Nanobody variants against the copper chaperone PCu(A)C

The target was the copper chaperone PCu(A)C from Dissulfurispira thermophila.

Target sequence: MRLRILLIIMAVTVANCVQKPPDIQISDAVTVASPIMHGVVSVFMRISNNGGRDMLVGASTDIDGSVVELHDVKDGKMVKVKGIKIPSHDKIEMIPGGMHIMIFKMPDEIKDGFEFTLYLHFERYGKKAVKLKVVKG

Starting nanobody, numbered sequentially along the chain: EVQLVESGGGLVQAGGSLRLFCAASGFTVSSYLMAWLRQAPGKRREWVALILSSGTTIYADSVKDRFTISRDNAKNTVSLQMNSLKPEDTAIYFCARFDVPFGPLWGQGTQVTVSS

All structures and effects described here were computed predictions, and real binding may differ.

The first mutant changed the nanobody's proline 104 to arginine in CDR3 and was predicted to bind worse than the starting design, which remained the incumbent. Neither could be placed reliably on the target, so contacts offered no explanation.

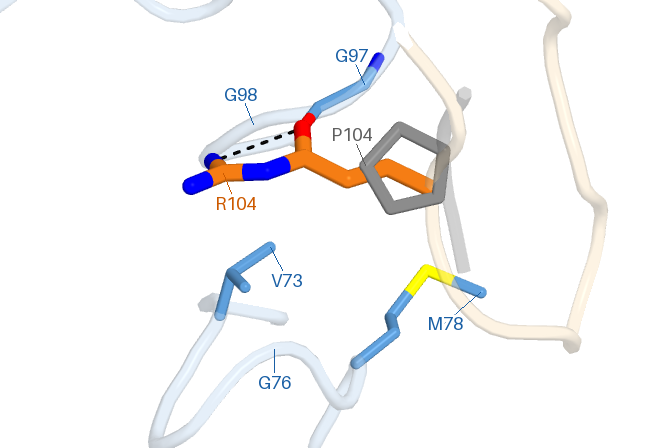
Proline 104 to arginine, with the old side chain gray, the new one orange and target residues, including Val73, Met78 and Gly97, blue. Dashes in these pictures mark polar contacts in a single prediction; the text goes by what most predictions agree on, which may be fewer bonds.

Swapping serine 54 to isoleucine and threonine 56 to serine in CDR2, with glycine 103 to leucine in CDR3, was predicted to be damaging. The pose remained uncertain, and no single swap could be blamed.

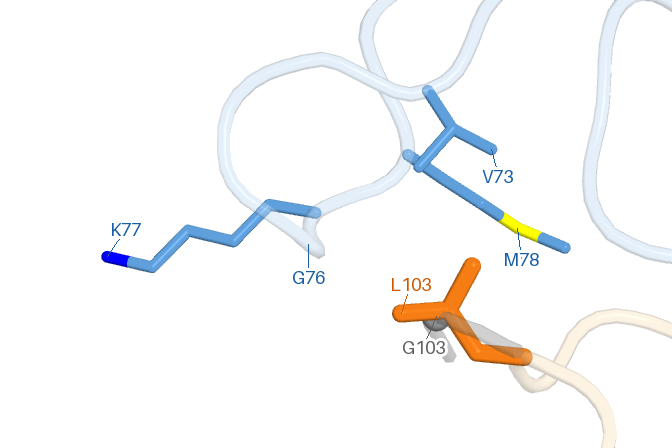
Glycine 103 to leucine, with target Val73, Gly76, Lys77 and Met78.

Changing serine 54 to glutamine alone was expected to give a stronger binder, and this became the incumbent. The nanobody now had a credible pose, with Gln54 resting against the target's terminal Gly137 and hydrogen bonding to it. That bond joined the two backbones, so it did not explain the preference for glutamine.

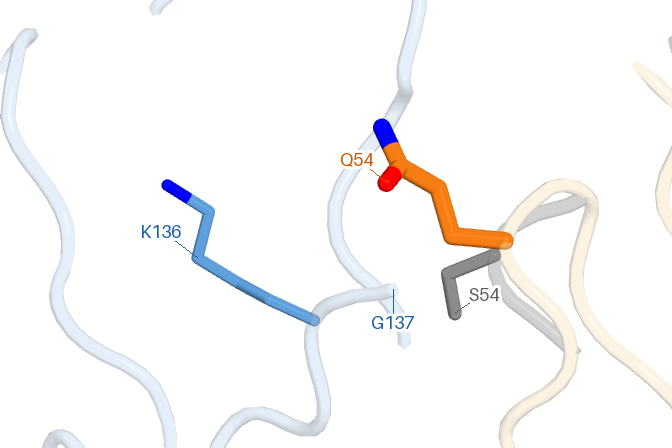
Serine 54 to glutamine, with target Lys136 and Gly137.

A mutant combining leucine 33 to arginine in CDR1 with phenylalanine 102 to isoleucine and proline 104 to tyrosine in CDR3 was predicted to bind worse. Arg33 kept target Val32, traded Pro96 for Pro35 and hydrogen bonded to the Ala33 backbone. Ile102 reached target Ile36, while Tyr104 exchanged Val73 for Met78 and Pro96. Despite other gains, the nanobody's Phe98 lost target Ser42 and Met78, and Gly55 lost its backbone bond to Gly137. These losses may have outweighed the new contacts.

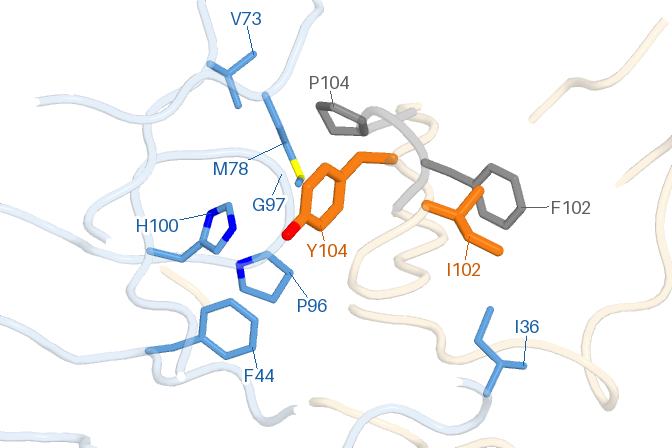
Proline 104 to tyrosine and phenylalanine 102 to isoleucine, with target residues including Ile36, Met78 and Pro96.

With phenylalanine 98 to tryptophan, valine 100 to phenylalanine and proline 101 to glycine, all in CDR3, the next mutant was expected to be a far stronger binder and became the incumbent. Trp98 retained target Ser42, Phe44, Met78 and Pro96, added Gly97 and His100, and hydrogen bonded to Ser42, which a phenylalanine ring cannot do. Where Val100 had met only target Met102, Phe100 also covered Val32 through Pro35, Met37 and Ser42. Gly101, like the proline, only grazed Met78. The larger rings probably filled this largely nonpolar surface better, although no swap was isolated here.

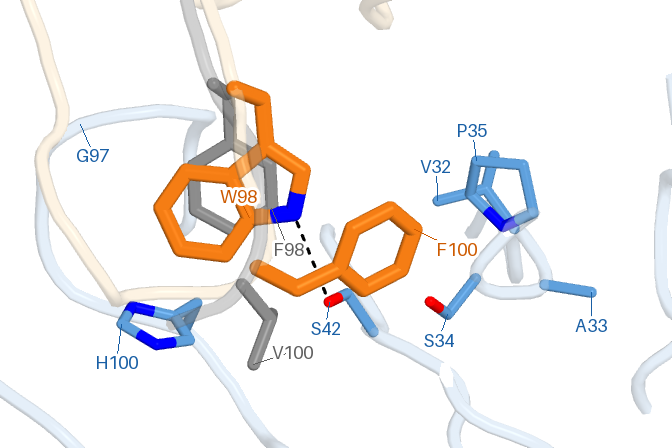
Phenylalanine 98 to tryptophan and valine 100 to phenylalanine, with target residues including Val32, Pro35, Ser42 and His100.

Swapping alanine 35 to valine in CDR1 was predicted to be severely damaging. Either residue touched target Pro96, but the nanobody lost the Gly55 bond to Gly137 and the contacts of Phe102 with Met37 and Pro104 with Met78. The branched side chain may have been too bulky, shifting the interface.

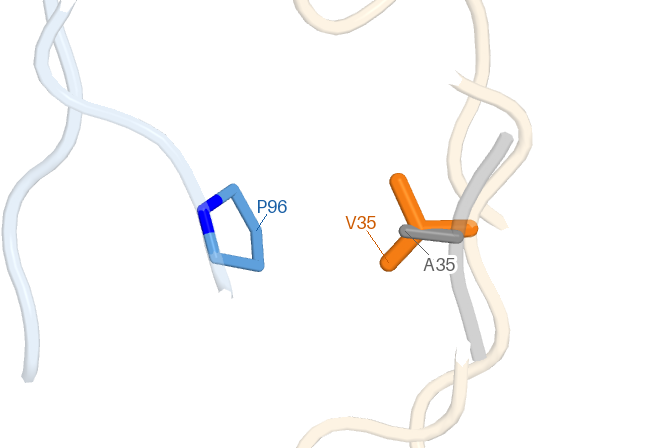
Alanine 35 to valine, with target Pro96.

Proline 104 to arginine, tried on the current incumbent, was predicted to be advantageous and was kept. Arg104 retained target Gly97 but lost Met78, and the nanobody's Ala35 left Pro96, so contacts did not account for the gain. The same swap had been unfavorable in the starting design, suggesting that its value depended on the intervening changes.

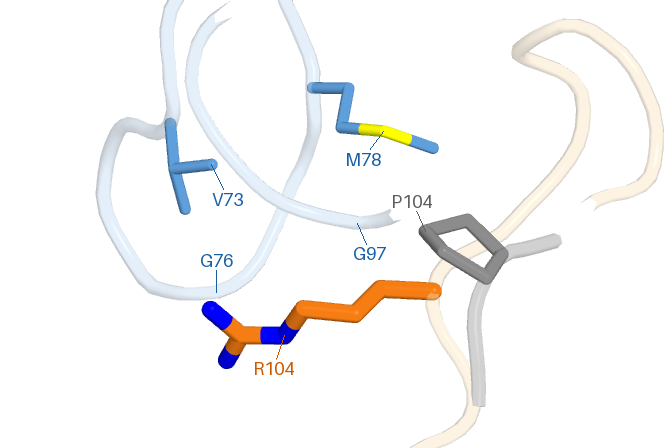
Proline 104 to arginine, with target Val73, Gly76, Met78 and Gly97.

The glycine 103 to serine mutant was predicted to bind better and took over as incumbent. Both residues merely brushed target Met78. However, neighboring Arg104 gained target Val73 and a hydrogen bond to the Gly76 backbone, while Phe100 regained Met102. Serine, being less flexible than glycine, may have steadied the loop.

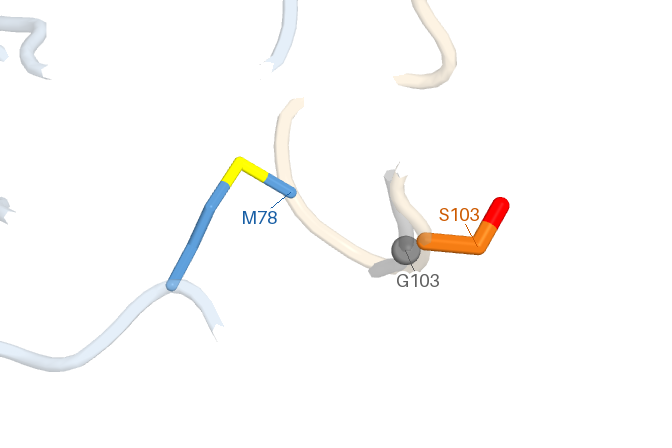
Glycine 103 to serine, with target Met78.

Changing phenylalanine 102 to isoleucine was predicted to be tolerated, with no clear gain, so the incumbent stayed. Phe102 had lain against target Met37, whereas Ile102 found no consistent partner. That contact apparently contributed little.

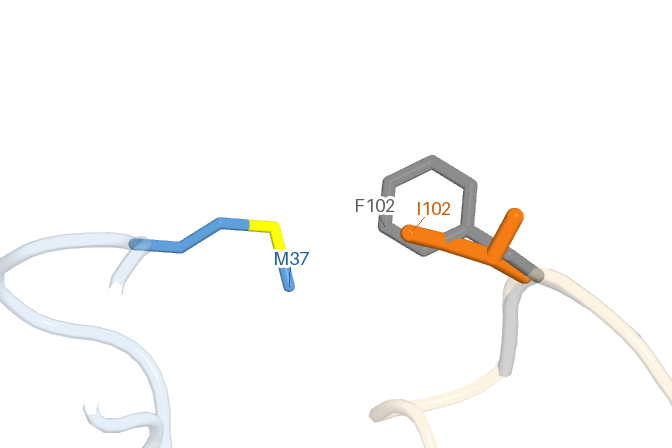
Phenylalanine 102 to isoleucine, with target Met37.

Swapping phenylalanine 100 to leucine was expected to give a far weaker binder. Of the broad target patch under the ring, leucine reached only Ser34. The nanobody's Gly55 and Thr56 also lost their backbone bonds to Gly137. Hydrophobicity alone seemed insufficient without the ring's wide, flat face.

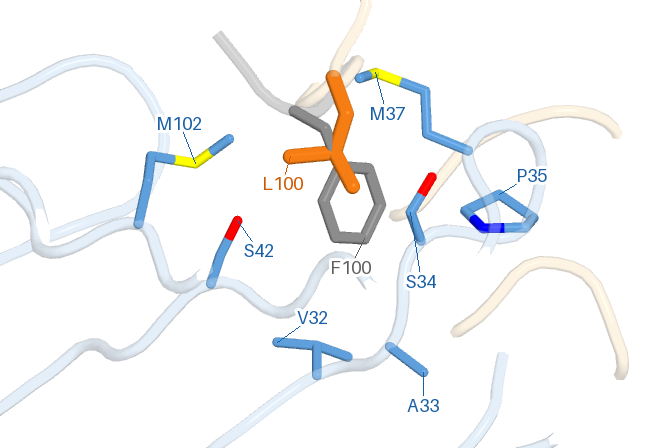
Phenylalanine 100 to leucine, with target Val32 through Pro35, Met37, Ser42 and Met102.

The tryptophan 98 to leucine mutant was predicted to bind far worse. Without the indole, which had bonded to target Ser42 and lain among Phe44, Met78 and Pro96, the nanobody no longer had a dependable pose. This suggested that Trp98 anchored the interface.

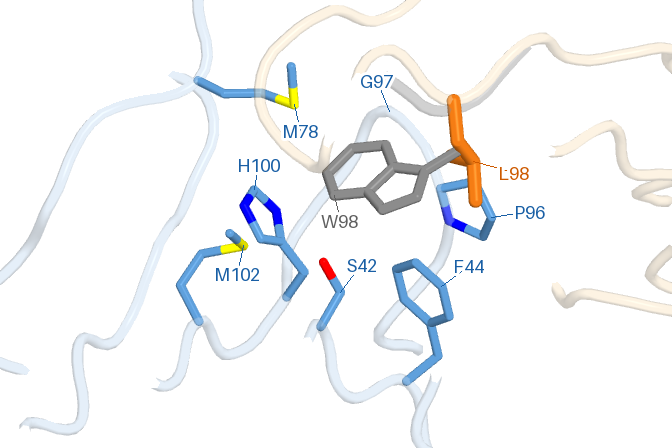
Tryptophan 98 to leucine, laid onto the earlier design's pose, with target residues including Ser42, Phe44 and Met78.

Changing serine 103 to tyrosine was predicted to be very damaging. Tyrosine engaged target Met78 no more than serine had. Meanwhile Arg104 lost Met78 and its bond to Gly76, and the nanobody's Ala35 replaced its Leu37 against target Pro96. The bulky ring probably disturbed the loop without adding useful contact.

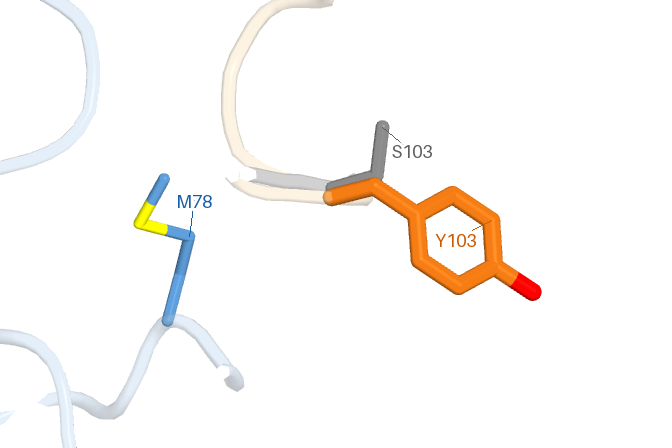
Serine 103 to tyrosine, with target Met78.

With tryptophan 98 changed to valine, the nanobody was expected to be a much weaker binder. Val98 held only target Pro96, while Thr56 lost its bonds to Gly137 and Phe100 lost Met37. As with leucine, a smaller aliphatic side chain apparently could not replace the indole's reach and hydrogen bond.

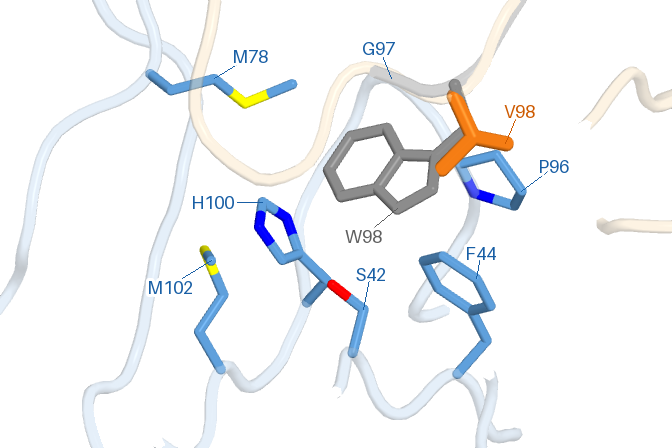
Tryptophan 98 to valine, with target residues including Ser42, Phe44 and Pro96.

The arginine 104 to asparagine mutant was predicted to bind worse. Asn104 still touched target Met78 and Gly97 but gave up Val73 and the hydrogen bonds to the Gly76 and Gly97 backbones. It was probably too short to bridge those target loops.

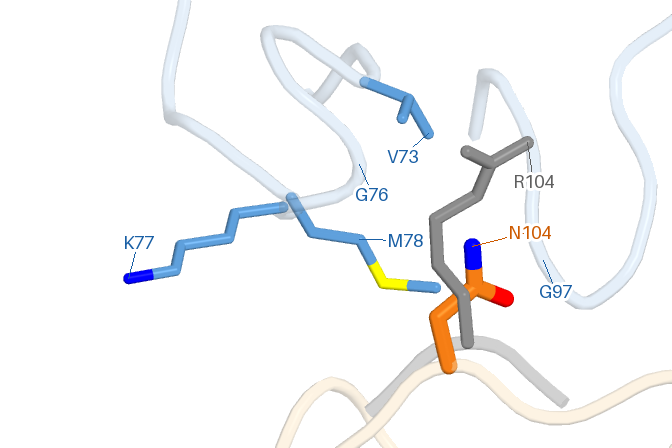
Arginine 104 to asparagine, with target residues including Val73, Gly76 and Gly97.

Swapping leucine 52 to serine in CDR2 was predicted to be tolerated, making little difference, and was not kept. Ser52 gave up target Val32 and Val135 but hydrogen bonded to the Lys136 backbone. The nanobody's Ser53 gained a bond to Gly137 as Gln54 and Gly55 lost theirs. The new polar contacts may have offset the losses.

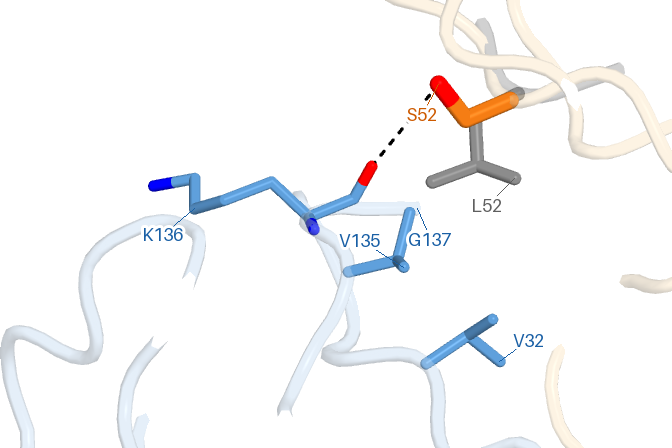
Leucine 52 to serine, with target Val32, Val135, Lys136 and Gly137.

The best design overall was the incumbent established by glycine 103 to serine. It differed from the start by Gln54, Trp98, Phe100, Gly101, Ser103 and Arg104, had a confidently modelled interface, and was predicted to bind far better.

Final sequence: EVQLVESGGGLVQAGGSLRLFCAASGFTVSSYLMAWLRQAPGKRREWVALILSQGTTIYADSVKDRFTISRDNAKNTVSLQMNSLKPEDTAIYFCARWDFGFSRLWGQGTQVTVSS

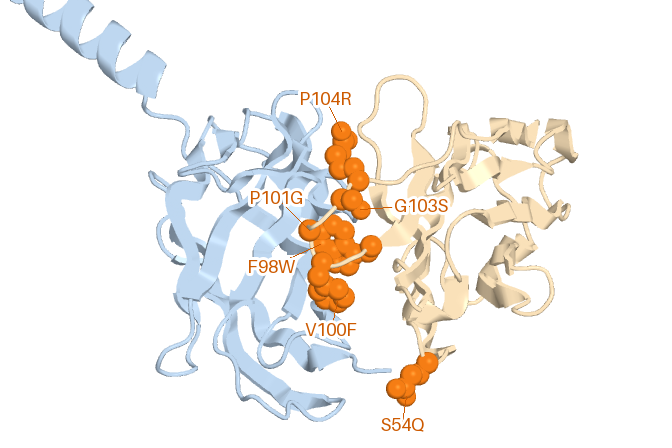
The final complex, with the target pale blue, the nanobody pale orange and side chains that differ from the start as orange spheres.

The predictions favored a binder built around CDR3: tryptophan at 98 against target Ser42, Phe44 and Pro96, phenylalanine at 100 across Val32 through Pro35, and, with those in place, arginine at 104 reaching the Gly76 and Gly97 backbones. Serine suited 103, probably indirectly. CDR2, with glutamine at 54, held target Gly137 through backbone bonds. Framework positions, never varied, added nonpolar contacts from Leu37, Trp47 and Trp106 to target Ile95, and salt bridges from Arg44 to target Asp90 and Glu46 to target Arg46. Binder positions 52 and 102 each tolerated the swap tried alone there. The predictions argued against smaller aliphatic residues at 98 or 100, a short polar one at 104, and extra bulk such as valine at 35 or tyrosine at 103.